User: The target is the ferric uptake regulation protein from Campylobacterota.

Target sequence: MKKEKLIEQLKQIVKIKGLKYTKQREIVLEVVNKSKKHLTTEEIYNHIKKKGIDQNIGIATVYRSLLFLEEVALISSITLEKGIKKYEINNETHHDHLVCIRCDKIIEFINETIENEQKNIARSYGFELMDHTMYLYGVCKDCKND

Starting minibinder sequence: SPKNLTRAEREANDAAMMRITGQVMELVRTGGATLEKIATLRAQLRALPWKSERARFGLMIADDLEKEVRAQ

Model: The structures and binding effects described here, however plausible, are computed rather than measured.

User: What does changing the binder's glutamate 68 to arginine do?

Model: The mutant underperforms the starting design in silico. Glu68, in helix 3, forms a salt bridge with the target's Arg64, whereas the mutant cannot be placed reliably on the target. Setting one positive charge against another is a likely cause.

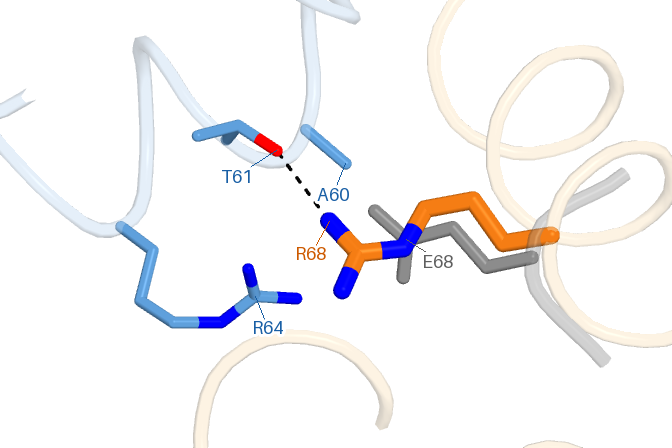
Glutamate 68 to arginine, with the old side chain gray, the new one orange, and target residues Ala60, Thr61 and Arg64 blue. Throughout, dashed lines are the polar contacts of just the one model drawn; the text counts only contacts that most of the models share.

User: What about arginine 54 to threonine?

Model: It brings a large predicted gain and becomes the current lead. Arg54, in helix 3, only grazes the target's Lys82 and Ile84, while threonine hydrogen-bonds to the backbone of Lys82, in a loop. Removing a positive charge beside that lysine may also help.

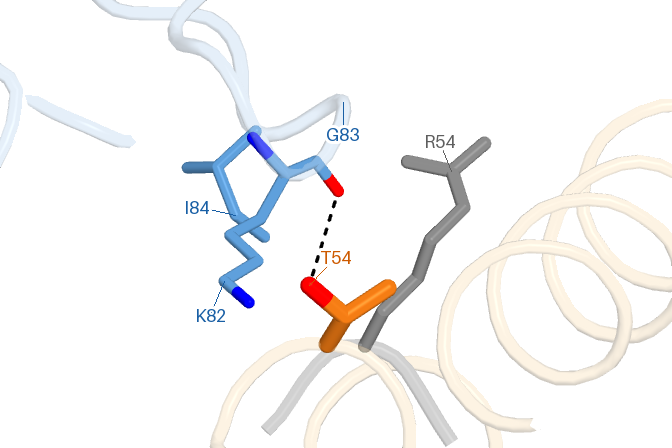
Arginine 54 to threonine, beside target Lys82, Gly83 and Ile84.

User: And threonine 54 to glutamate?

Model: That is inferior to the current lead by the score, so threonine stays. Glutamate rests against the target's Ile84 but gives up the backbone hydrogen bond, probably a poor trade for a charged group.

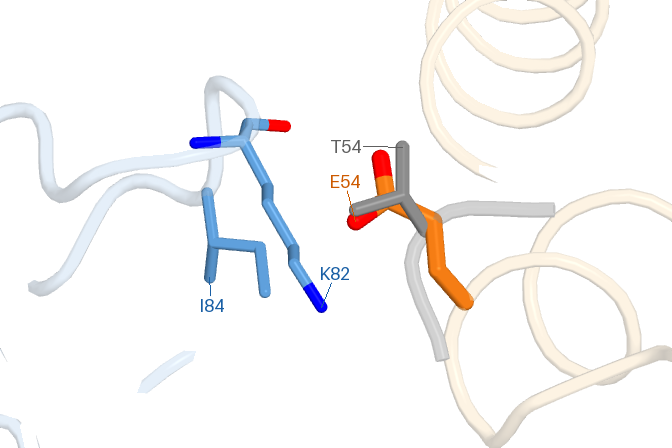
Threonine 54 to glutamate, with target Lys82 and Ile84.

User: How does aspartate 14 to tyrosine fare?

Model: It is computed to be strongly unfavorable. Asp14, in helix 1, makes a salt bridge with the target's Lys82. Tyrosine still lies against the lysine, but that contact apparently cannot make up for the missing negative charge.

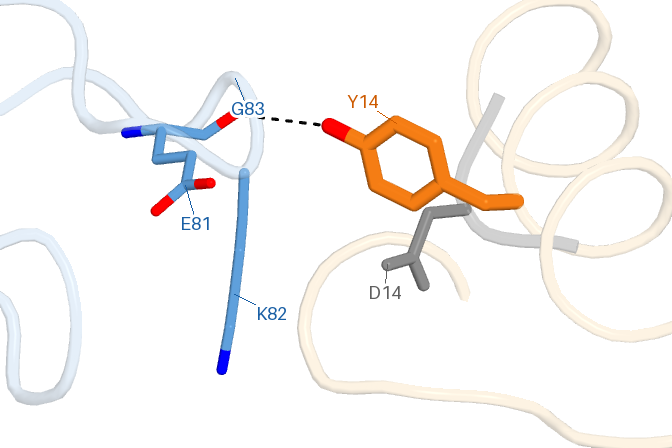
Aspartate 14 to tyrosine, near target Glu81, Lys82 and Gly83.

User: What about aspartate 14 to tryptophan together with valine 28 to serine?

Model: The pair gives a large predicted loss. Tryptophan trades the salt bridge to the target's Lys82 for packing, and the binder's Thr54 loses its hydrogen bond. In helix 1, Val28 touches the target's Tyr63 and Arg64; serine keeps the first contact and hydrogen-bonds to Arg64. Neither replacement can be blamed alone, though the tyrosine mutant casts suspicion on a ring at position 14.

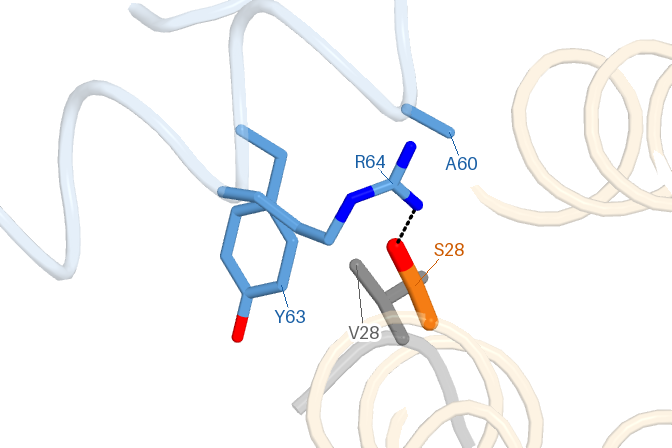
Valine 28 to serine, with target Ala60, Tyr63 and Arg64.

User: And valine 28 to isoleucine?

Model: This mutant underperforms in silico. Isoleucine keeps valine's contacts and adds the target's Ala60, but the binder's Asp14 and Thr54 both lose their polar links to target Lys82. The extra bulk may shift how the binder sits.

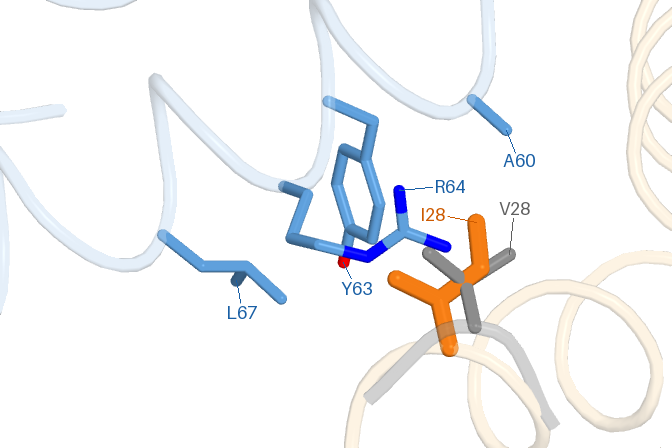
Valine 28 to isoleucine, among target Ala60, Tyr63, Arg64 and Leu67.

User: What happens with glutamate 68 to tyrosine?

Model: It is far inferior by the score. The salt bridge to the target's Arg64 disappears, and tyrosine finds no lasting partner, although the binder's Glu53 now meets target Ile84. Both replacements at 68 suggest that the charge pair matters.

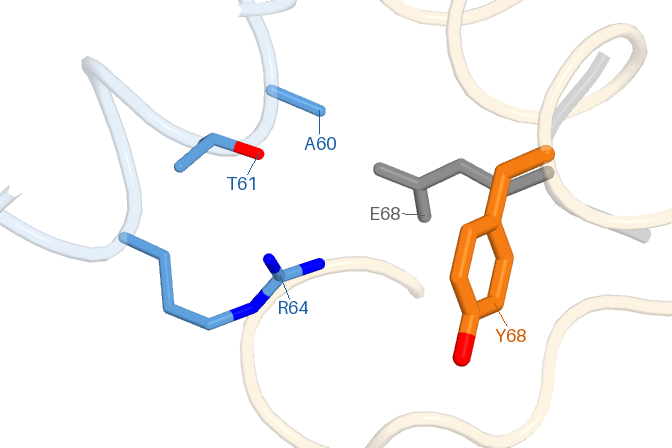
Glutamate 68 to tyrosine, near target Ala60, Thr61 and Arg64.

User: How about methionine 25 to arginine plus glutamate 53 to glutamine?

Model: Together they are computed to be highly unfavorable. In the current lead, Met25 in helix 1 leans on the target's Tyr63, while Glu53 in helix 3 has no consistent contact. The mutant has no dependable modelled arrangement, so its contacts offer no explanation, but a charge may suit that aromatic surface less well than methionine does.

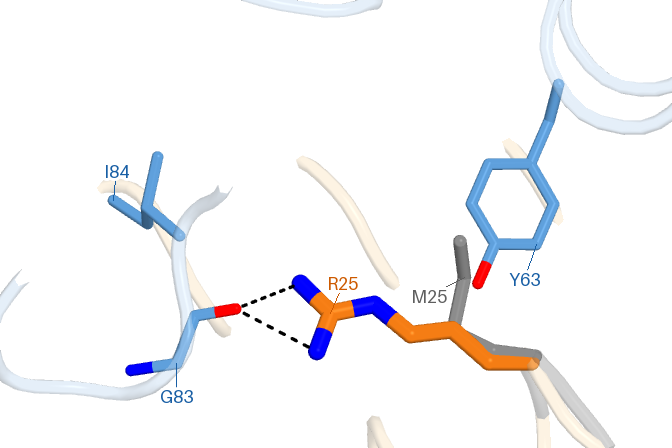
Methionine 25 to arginine, with target Tyr63, Gly83 and Ile84.

User: What does phenylalanine 57 to leucine do?

Model: It outperforms the current lead in silico and takes its place. Both side chains reach from helix 3 to the target's Thr41 and Ile59, and the binder's Thr54 now also touches target Ile84. The smaller hydrophobic residue may let the helix settle more comfortably.

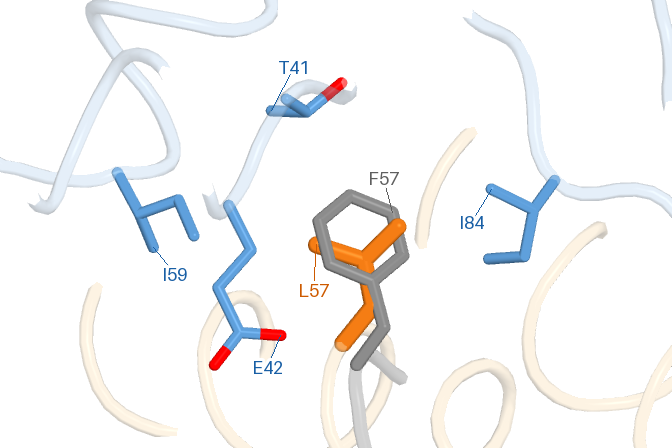
Phenylalanine 57 to leucine, among target Thr41, Glu42, Ile59 and Ile84.

User: And valine 28 to alanine with threonine 54 to tyrosine?

Model: This mutant is superior by the score, and both replacements carry forward. Alanine stays against the target's Tyr63, and a backbone hydrogen bond to Arg64 replaces valine's packing there. Tyrosine gives up threonine's hydrogen bond but spreads across the target's Lys82, Gly83 and Ile84. The binder's Ile61 gains contact with Tyr63, while its Asp14 loses packing against Lys82 but keeps the salt bridge. Less crowding and broader coverage are both plausible reasons, and their shares cannot be separated.

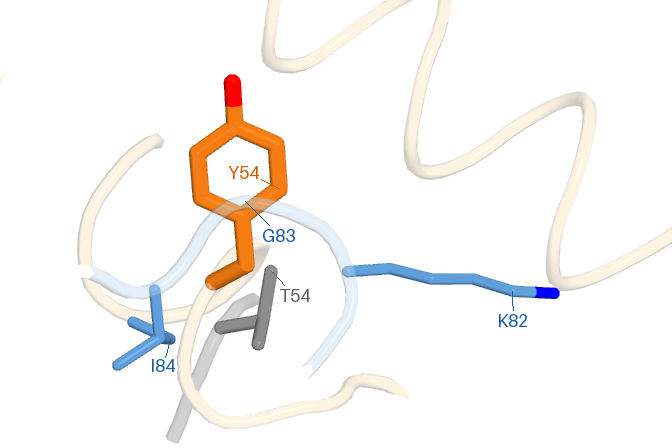
Threonine 54 to tyrosine, beside target Lys82, Gly83 and Ile84.

User: What about aspartate 14 to glutamate?

Model: The prediction is essentially unchanged, so aspartate stays. Glutamate lies against the target's Lys82 without the salt bridge. Keeping a negative charge nearby may be enough, which would explain the contrast with tyrosine.

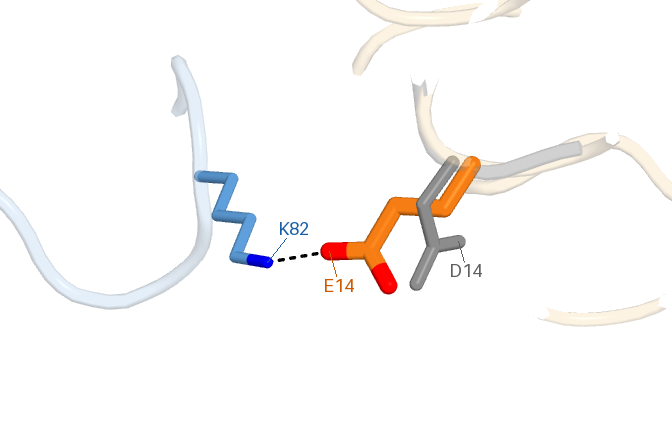
Aspartate 14 to glutamate, with target Lys82.

User: How do aspartate 14 to glutamine and glutamate 53 to isoleucine fare together?

Model: They underperform by a wide margin in silico. Neutral glutamine loses the salt bridge and hardly reaches the target's Lys82. Isoleucine keeps position 53's contact with target Ile84 and removes a negative charge near target Glu42, but the binder's Tyr54 loses touch with Ile84. Either replacement could contribute.

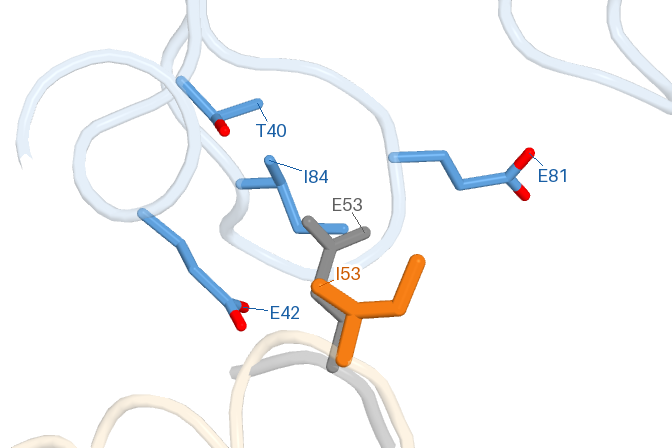
Glutamate 53 to isoleucine, near target Thr40, Glu42, Glu81 and Ile84.

User: And glutamate 53 to glutamine alone?

Model: It is about level by the score and is not kept. Glutamine preserves the contact with the target's Ile84, and removing the like charge near Glu42 brings no evident benefit. This points to Arg25 as the trouble in the earlier pairing, although that mutant has a different background.

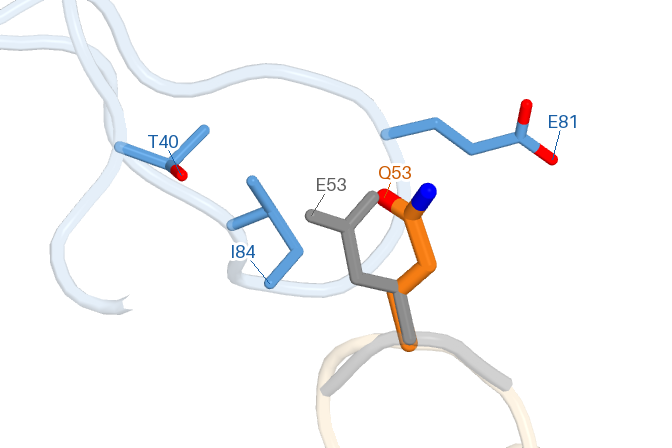
Glutamate 53 to glutamine, with target Thr40, Glu81 and Ile84.

User: What does isoleucine 61 to valine do?

Model: It is computed to be roughly neutral, and isoleucine remains. Shortening this helix 3 residue loses the target's Tyr63 and leaves only glancing contact with Ile59 and Ala60. The binder's Met17 gains contact with target Lys82, perhaps compensating.

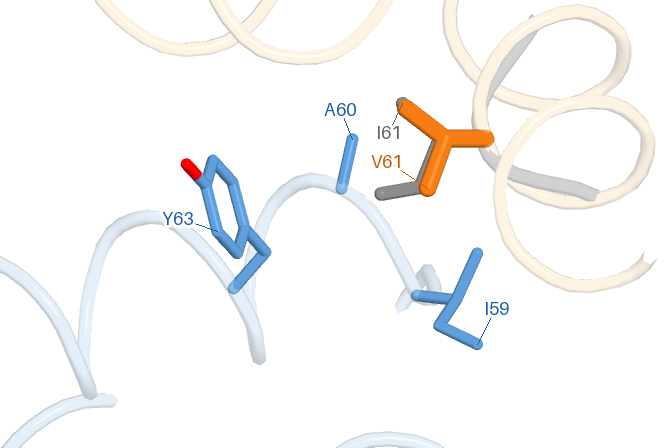
Isoleucine 61 to valine, beside target Ile59, Ala60 and Tyr63.

User: How about leucine 65 to tryptophan?

Model: The result is a large predicted loss. Either side chain at this helix 3 position only brushes the target's Ala60 and Arg64. Elsewhere, binder Ile61 gains contact with target Ala60 and binder Glu68 hydrogen-bonds to target Thr61, while binder Met60 leaves target Tyr45. That suggests a shifted helix, but the contacts do not explain so large an effect.

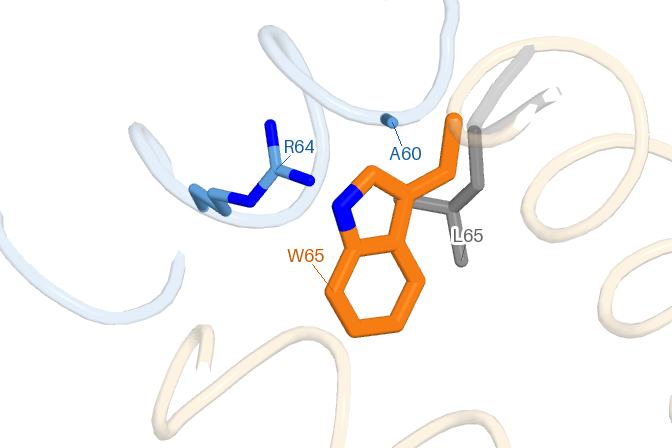
Leucine 65 to tryptophan, near target Ala60 and Arg64.

User: And isoleucine 61 to phenylalanine?

Model: By the score, it is inferior to the current lead. The ring keeps the target's Tyr63 and adds Ile59 and Ala60, but the binder's Glu53, Tyr54 and Leu57 lose target Ile84, Gly83 and Thr41, respectively. Added bulk here may pry the neighboring turns away.

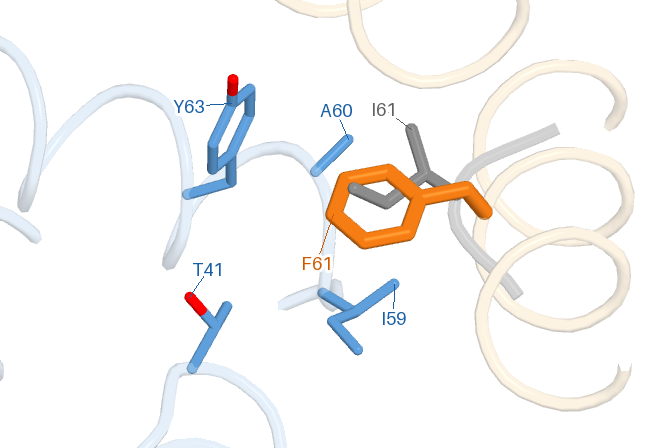
Isoleucine 61 to phenylalanine, among target Thr41, Ile59, Ala60 and Tyr63.

User: What happens with alanine 28 to tryptophan?

Model: It is computed to be very unfavorable. Alanine sits close against the target's Tyr63 and Arg64, and with tryptophan no trustworthy complex emerges. There is probably too little room, consistent with the isoleucine result at this position.

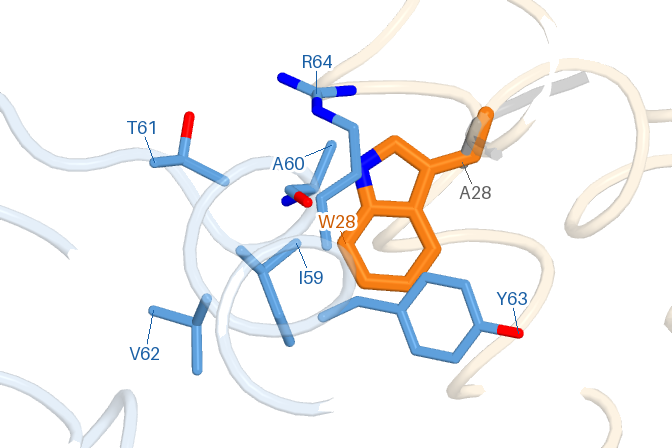
Alanine 28 to tryptophan, overlaid on the earlier design's pose, with target residues Ile59 through Arg64.

User: Which design comes out best overall?

Model: It carries valine 28 to alanine, arginine 54 to tyrosine and phenylalanine 57 to leucine. It far outperforms the start in silico, and its interface is confidently predicted.

Final sequence: SPKNLTRAEREANDAAMMRITGQVMELARTGGATLEKIATLRAQLRALPWKSEYARLGLMIADDLEKEVRAQ

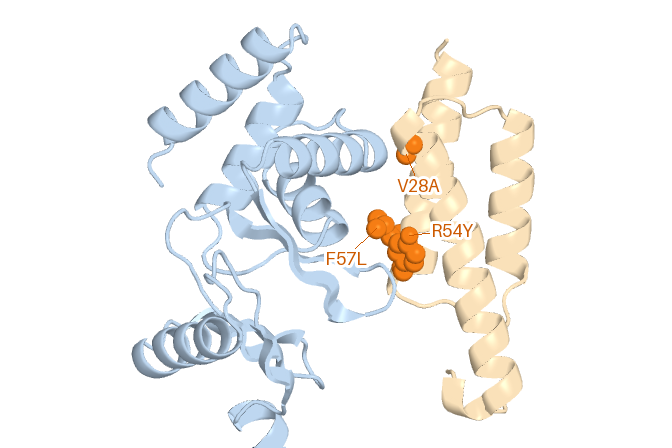
The final complex, with the target pale blue, the binder pale orange, and side chains that differ from the start as orange spheres.

User: What does this target want from a binder?

Model: The predictions favor acidic residues facing two positive target side chains: aspartate or glutamate at binder position 14 for Lys82, and glutamate at 68 for Arg64. They also favor moderate hydrophobic residues, with Leu57 against the target's Thr41 and Ile59, Met25 against its Tyr63, and isoleucine or valine at 61. At 54, beside the target's Lys82 loop, threonine is preferred to arginine or glutamate, and tyrosine paired with alanine at 28 does better still.

The model also has binder Asp64 hydrogen-bonding to the backbone of target Ile59 and Ala60, with packing from binder Met18, Arg29 and Met60, though no mutant tests these.

The predictions argue against removing the negative charge at 14 or 68, probably against arginine at 25, and against large rings at 28, 61 or 65. A bigger side chain can add contacts locally while costing others across the interface.